Student: One arginine on a helix of this target, a DUF1330 domain-containing protein from Pseudomonadota, meets several side chains of the starting nanobody at once.

The target reads: MPAYMVAEVEFIPGPALDHYRALAGAAIAAHGGTFLVRGQEKTVTEGEHRFRRVIIVAFPSLDAAERWYRSAEYAEALRASGKAMHRTLYLVDGVPP

The nanobody, numbered sequentially rather than by an antibody scheme, reads: DVQLVESGGGLVQPGGSLRLSCAYSGSTYGIFLMDWYRQAPGKERELVAGITDIGSKYADSTNYADSVKGRFTISRDSAKNTVYLQMNSLKPEDTAVYYCNAERRVSGRDYDYWGQGTQVTVSS

Predicted starting complex, target first:
Amino acid sequence: MPAYMVAEVEFIPGPALDHYRALAGAAIAAHGGTFLVRGQEKTVTEGEHRFRRVIIVAFPSLDAAERWYRSAEYAEALRASGKAMHRTLYLVDGVPP
Amino acid sequence: DVQLVESGGGLVQPGGSLRLSCAYSGSTYGIFLMDWYRQAPGKERELVAGITDIGSKYADSTNYADSVKGRFTISRDSAKNTVYLQMNSLKPEDTAVYYCNAERRVSGRDYDYWGQGTQVTVSS
Repeated sequence: MPAYMVAEVEFIPGPALDHYRALAGAAIAAHGGTFLVRGQEKTVTEGEHRFRRVIIVAFPSLDAAERWYRSAEYAEALRASGKAMHRTLYLVDGVPP
Repeated sequence: DVQLVESGGGLVQPGGSLRLSCAYSGSTYGIFLMDWYRQAPGKERELVAGITDIGSKYADSTNYADSVKGRFTISRDSAKNTVYLQMNSLKPEDTAVYYCNAERRVSGRDYDYWGQGTQVTVSS
């Protein structure tokens, strides 16, 4: 069952963001993640939204997404993320194919 | 707010061991990362070891600086709200002030907390 990482973000330009970007894509790929949305600005149709941009990554399963987030490969990017962006991030199961 | 209190530092001979403790308290909701850093005189503060994915249903995810792999072990006792750094096979190069750090994210805002530090001295 596919699963998705959804993050709503505001990027903070600078060395921390450069560092994050250098590491995050490889960590996602190492755990089978595929970007569906890569920080594109959302079109707000309804409601209030805190952050302008969205990242969506498909993973083969929720377990794979959870392993990615906890992984050694992502740990350094995660440490950079607090100075690289403001974000909320969640994992959610998809429907069966 | 989060408060961090380190303890367990001291003077030890090369090859010896110490266990550092970091007790955390206060508004701990949203902590996602707890690390040990160290700073030797005249050097930049450097990451030693960390625990990520705090509060997940899985076992803690740990990571280490290359210079300490195989010698140091980070662990957490959630019942005691304490993170430990077990330091074995200590070398003079490990002499530094060791700091506990927690990073907390709530509503997209990040908060960074540091303890006062505890001195570790490895005498030659």

Tutor: That is the target's Arg79. All structures and binding verdicts here are computed, not measured. Each variant is compared with the template, the best design so far. Replaced residues are always the nanobody's, and the partners they touch are the target's.

Student: What about Leu33 to Pro, Arg105 to His and Ser107 to Met? Leu33 rests on Arg79, Arg105 hydrogen-bonds to Ser81, and Ser107 makes a backbone hydrogen bond with Arg50.

Tutor: The variant is less likely to bind, by the model. It has no reliable pose, so contacts cannot identify a cause.

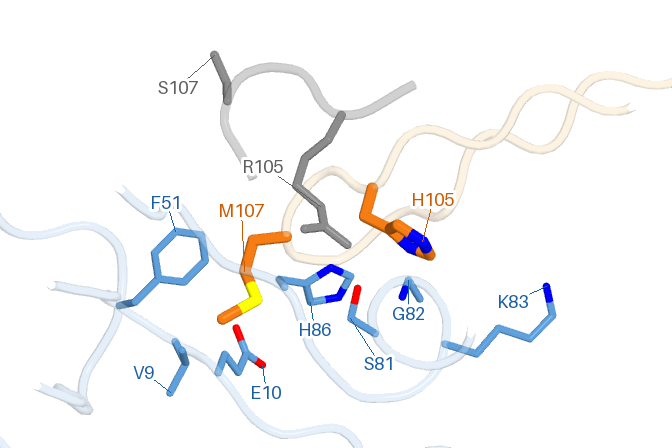
Ser107 to Met and Arg105 to His overlaid on the earlier pose near Phe51 and Ser81, with old side chains gray, new ones orange and target residues blue. Each close-up shows one of several predicted models, with close polar atoms joined by dashes; the text follows the consensus of the predictions, so the two can differ.

Student: And Leu33 to Phe, Lys57 to Pro and Asp110 to Arg? Lys57 grazes Glu66, and Asp110 lies against Gly82.

Tutor: Predicted binding becomes less likely, again without a dependable pose. Any of the three could be responsible.

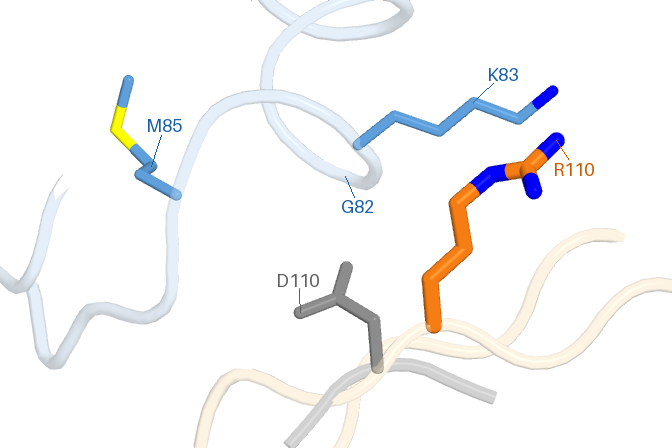
Asp110 to Arg near the target's Gly82 and Lys83.

Student: Gly50, in CDR2, just brushes Arg79. What does Gly50 to Ser do?

Tutor: The model finds it less likely to bind and cannot place it confidently. Perhaps even a small side chain crowds Arg79.

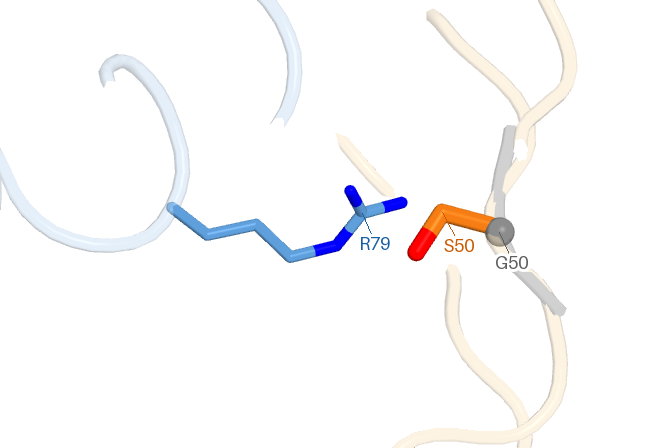
Gly50 to Ser overlaid on the earlier pose beside the target's Arg79.

Student: What about Asp110 to Gly, where CDR3 meets Gly82?

Tutor: It is far more likely to bind, by the model, and becomes the template. Gly110 hardly touches Gly82. The nanobody's Thr52 gains a hydrogen bond to Arg79 and its Ile54 meets Arg70, while its Leu47 and Asp53 lose contacts. Removing the side chain may let the nanobody settle more comfortably.

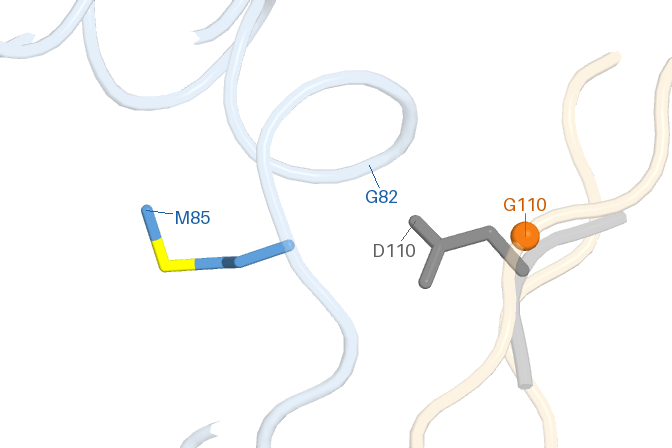
Asp110 to Gly near the target's Gly82 and Met85.

Student: Suppose Leu33 to Thr, Asp35 to His and Glu103 to Asn. Leu33 touches Arg79, while Asp35 and Glu103 form salt bridges with Arg79 and Lys83, respectively.

Tutor: The model rates this far less likely to bind and offers no trustworthy pose. Removing two acids that face positive residues is a plausible cause.

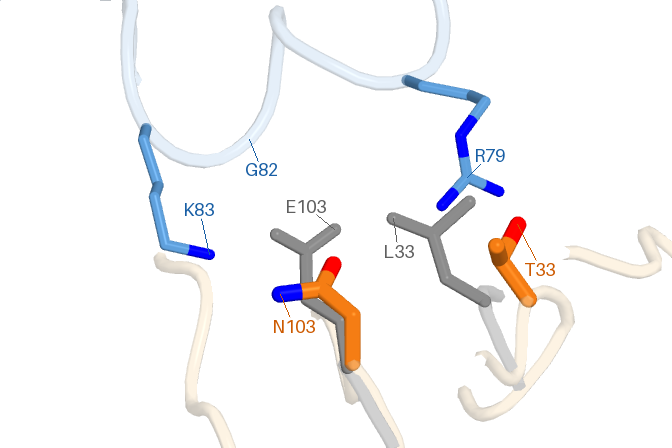
Glu103 to Asn and Leu33 to Thr overlaid on the earlier pose near the target's Arg79 and Lys83.

Student: And Leu33 to Glu, Thr52 to Ile and Tyr58 to Glu? Thr52 contacts Leu78 and Arg79, and Tyr58 hydrogen-bonds to Glu66 and leans on Arg70.

Tutor: Binding is far less likely, by the model, and the pose is uncertain. Glu58 might repel the target's Glu66, and Glu33 gives up a hydrophobic side chain.

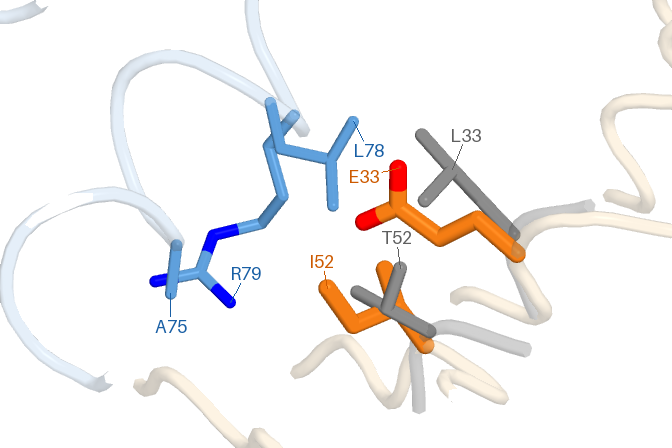
Thr52 to Ile and Leu33 to Glu near the target's Leu78 and Arg79.

Student: How about Phe32 to Tyr, Ser107 to Ala and Gly110 to Arg? They currently meet Leu78, Arg50 and, faintly, Gly82.

Tutor: That variant is far less likely to bind in the prediction, with no convincing pose. Arg110 may be too bulky, though it is not tested alone.

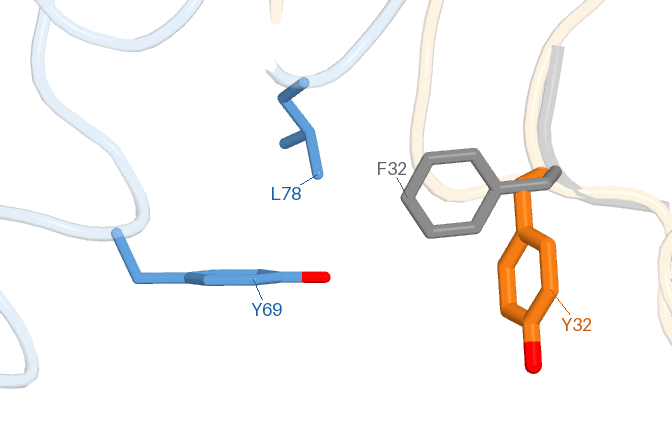
Phe32 to Tyr overlaid on the earlier pose near the target's Tyr69 and Leu78.

Student: Take Asp53 to Met, Ile54 to Gly and Ser107 to Arg. Asp53 has no steady partner, Ile54 touches Arg70, and Ser107 has its backbone bond with Arg50.

Tutor: The model makes this more likely to bind, so it becomes the template. Met53 and Gly54 make no lasting contact, Arg107 lies along Arg50, and the nanobody's Tyr58 reaches Tyr69. Arginines can stack despite their like charges, which may help, but the three replacements share the credit.

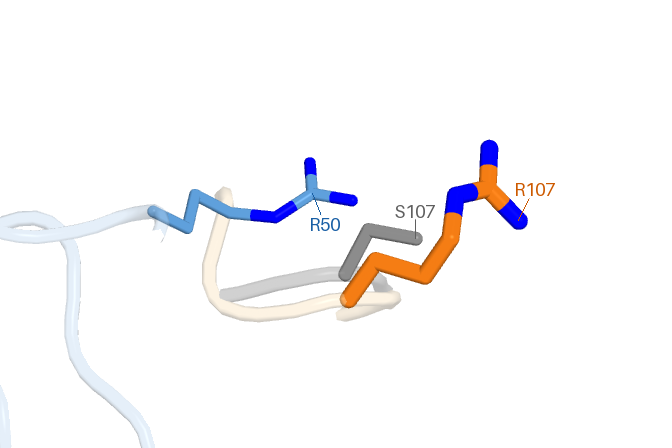
Ser107 to Arg beside the target's Arg50.

Student: What about Thr52 to Ile alone? The threonine hydrogen-bonds to Arg79.

Tutor: By the model it is about as likely to bind, so the template stays. Ile52 nestles against Leu78 and Arg79, apparently trading the hydrogen bond for comparable packing.

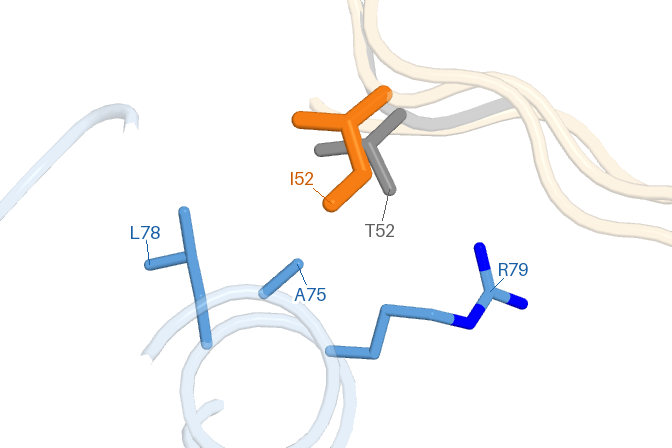
Thr52 to Ile near the target's Ala75, Leu78 and Arg79.

Student: And Thr52 to Ile with Arg104 to Lys and Gly110 to Glu? Arg104 has no regular partner, and Gly110 skims Gly82.

Tutor: This is predicted to be far less likely to bind. Glu110 hydrogen-bonds to Gly82's backbone, but Ile52 shifts to Arg70 and Ala75, and the nanobody's Tyr58 loses its packing. Lys104 stays clear, so I suspect Glu110 displaces the nanobody.

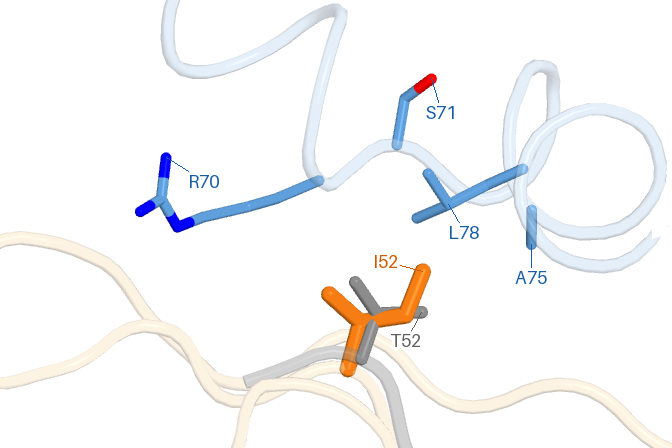
Thr52 to Ile near the target's Arg70 and Ala75, with the old binder overlaid on the new pose.

Student: What of Thr52 to Ile with Gly55 to Ser and Arg109 to Tyr? Gly55 has no steady contact, while Arg109 hydrogen-bonds to His86 and sits near Arg50.

Tutor: It is more likely to bind, by the model, and all three carry forward. Tyr109 lies against Arg50, Phe51 and His86, Ile52 covers Leu78 and Arg79, and Ser55 stays free. The nanobody's Met53 and Ala59 gain backbone hydrogen bonds with Arg70. Replacing a repelling charge with an aromatic ring probably helps, though no variant isolates it.

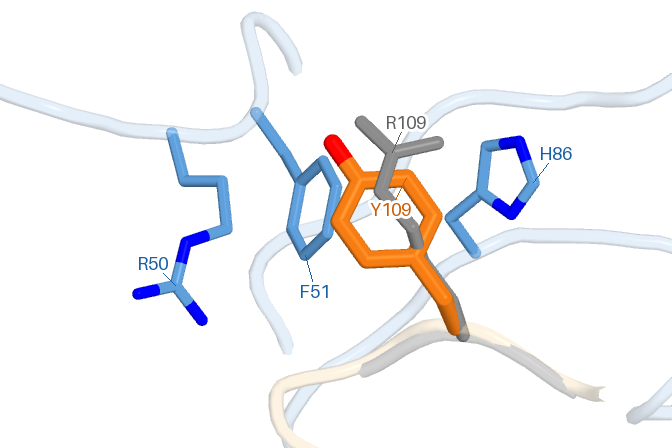
Arg109 to Tyr beside the target's Arg50, Phe51 and His86.

Student: Glu103 now only grazes Arg79, Gly82 and Lys83. What about Glu103 to Lys?

Tutor: The modelled likelihood of binding is essentially unchanged, and the template stays. Lys103 rests on Arg79, while the nanobody's Lys57 loses its salt bridge to Glu66. The acid at 103 seems dispensable in this template.

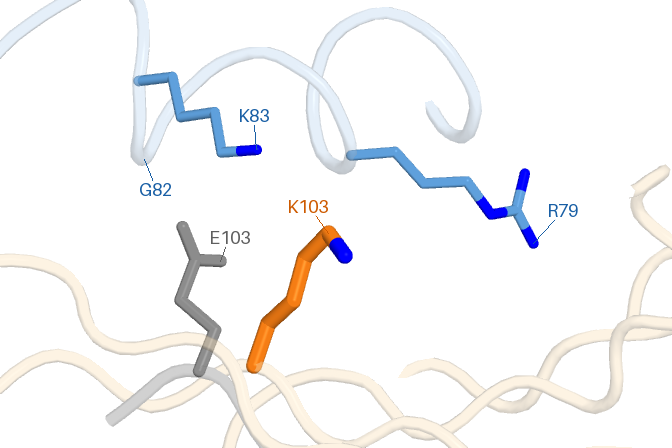
Glu103 to Lys near the target's Arg79 and Lys83.

Student: Consider Arg107 to Asn, Tyr109 to Trp and Asp112 to Glu. Arg107 lies along Arg50, Tyr109 touches Arg50, Phe51 and His86, and Asp112 pairs with Lys83.

Tutor: The model judges it less likely to bind. Glu112 keeps the salt bridge and Asn107 the backbone bond, but Asn107 no longer packs against Arg50 and Trp109 misses Phe51. That thinner packing may explain it.

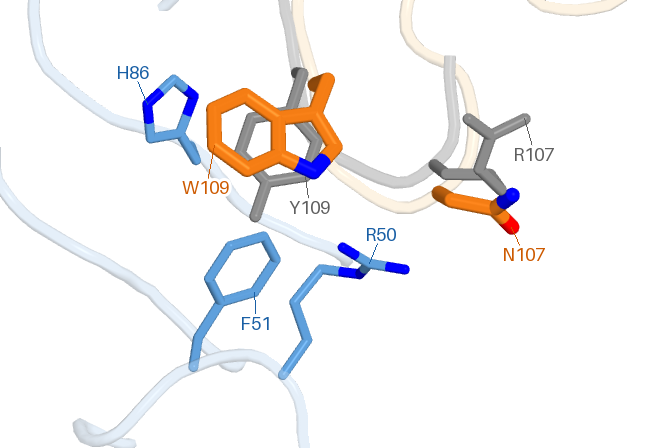
Tyr109 to Trp and Arg107 to Asn near the target's Arg50, Phe51 and His86.

Student: And Lys57 to Tyr, Tyr58 to Asn and Gly110 to Asp? Lys57 pairs with Glu66, Tyr58 leans on Arg70, and Gly110 skims Gly82.

Tutor: Binding becomes far less likely, by the model. Tyr57 loses Glu66, Asn58 still touches Arg70, and Asp110 presses on Gly82. Undoing the helpful glycine replacement probably hurts, and the lost salt bridge may add to that.

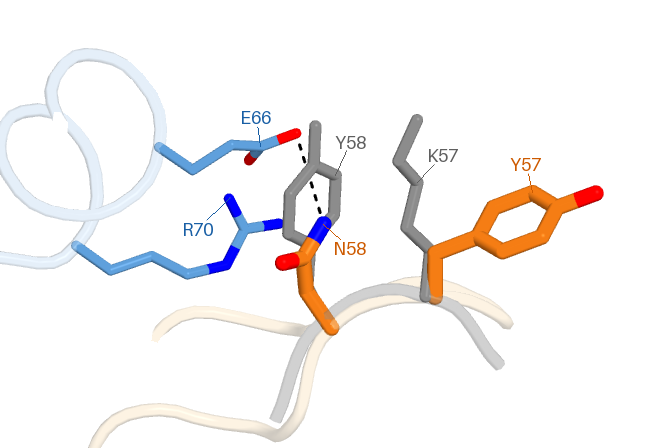
Tyr58 to Asn and Lys57 to Tyr near the target's Glu66 and Arg70, with the old binder overlaid on the new pose.

Student: What about Arg105 to Lys, Arg107 to Tyr and Gly110 to Tyr? Arg105 hydrogen-bonds to Ser81 and the backbones of Leu78 and Arg79; the other two meet Arg50 and Gly82.

Tutor: The prediction is that it is far less likely to bind. Lys105 loses those bonds and sits near the positive Arg87, Tyr107 keeps only packing on Arg50, and Tyr110 contacts Gly82. Lysine probably cannot match arginine's spread of hydrogen-bond donors, and bulk at 110 is again suspect.

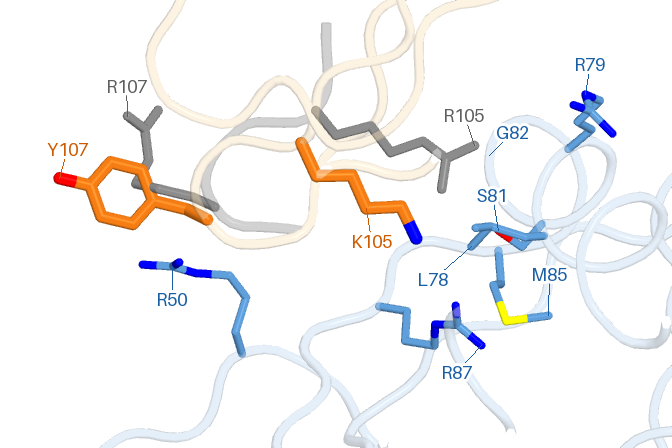
Arg105 to Lys and Arg107 to Tyr near the target's Arg50, Ser81 and Arg87.

Student: How about Gly50 to Asn, Tyr58 to Thr and Tyr109 to His? Gly50 brushes Arg79, Tyr58 touches Arg70, and Tyr109 covers Arg50, Phe51 and His86.

Tutor: By the model it is far less likely to bind, and no pose is credible. Crowding at the nanobody's position 50 would fit the serine result, but both tyrosines are also gone.

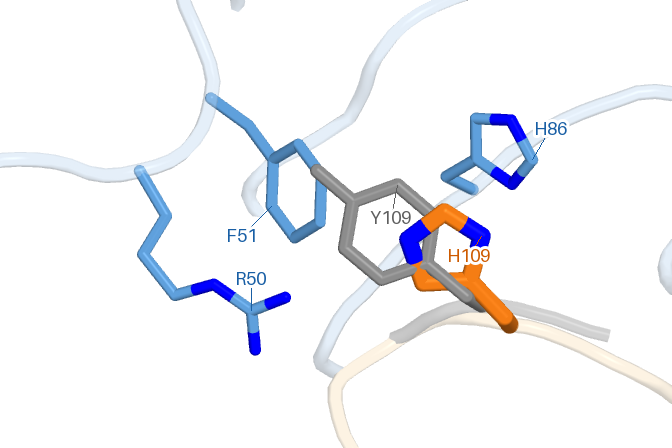
Tyr109 to His near the target's Arg50, Phe51 and His86.

Student: And Gly54 to Ser, Arg107 to Gln and Tyr109 to Arg? Gly54 grazes Arg70, Arg107 lies along Arg50, and Tyr109 spans Arg50, Phe51 and His86.

Tutor: This variant is less likely to bind, according to the model. Ser54 hydrogen-bonds to Arg70, but the nanobody's Met53 and Ala59 lose their bonds there. Gln107 keeps hold of Arg50, while Arg109 reaches only His86, which suggests the ring matters.

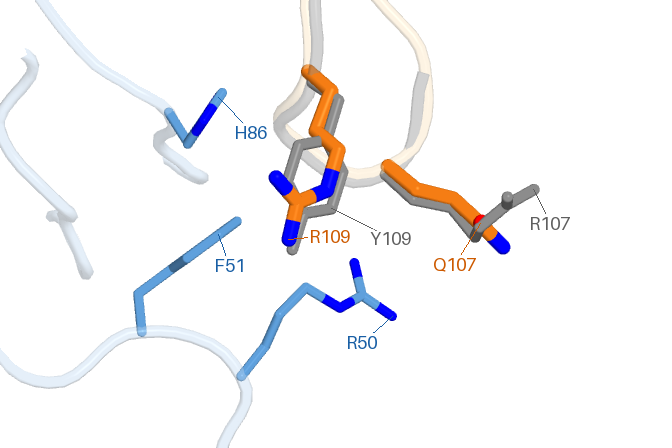
Tyr109 to Arg and Arg107 to Gln near the target's Arg50, Phe51 and His86.

Student: Which design is best overall?

Tutor: The template with Ile52, Met53, Gly54, Ser55, Arg107, Tyr109 and Gly110. By the model it is far more likely to bind than the start, with a confident interface.

Its sequence is: DVQLVESGGGLVQPGGSLRLSCAYSGSTYGIFLMDWYRQAPGKERELVAGIIMGSSKYADSTNYADSVKGRFTISRDSAKNTVYLQMNSLKPEDTAVYYCNAERRVRGYGYDYWGQGTQVTVSS

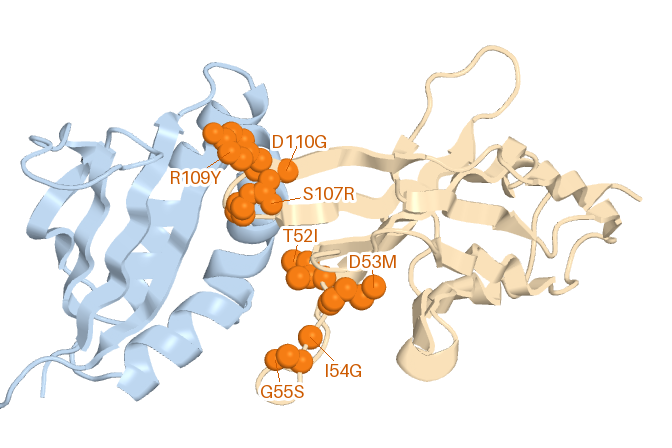
The final complex, target pale blue and binder pale orange, with side chains that differ from the start as orange spheres.

Student: So what does this target want?

Tutor: The predictions favor surrounding its Leu78 and Arg79 with hydrophobic Phe32, Leu33 and Ile52, acidic Asp35, and hydrogen bonds from Asn63 and Arg105. Its Glu66 and Lys83 take opposite charges from Lys57 and Asp112, and its Arg70 takes Tyr58 and backbone bonds. Its Arg50 suits the long Arg107 and the ring of Tyr109, which also covers Phe51 and His86. Most of these preferences are inferred from contacts and combined replacements.

The clearest single lessons are to keep glycine at the nanobody's positions 50 and 110. The predictions disfavor side chains there, even one that adds a hydrogen bond.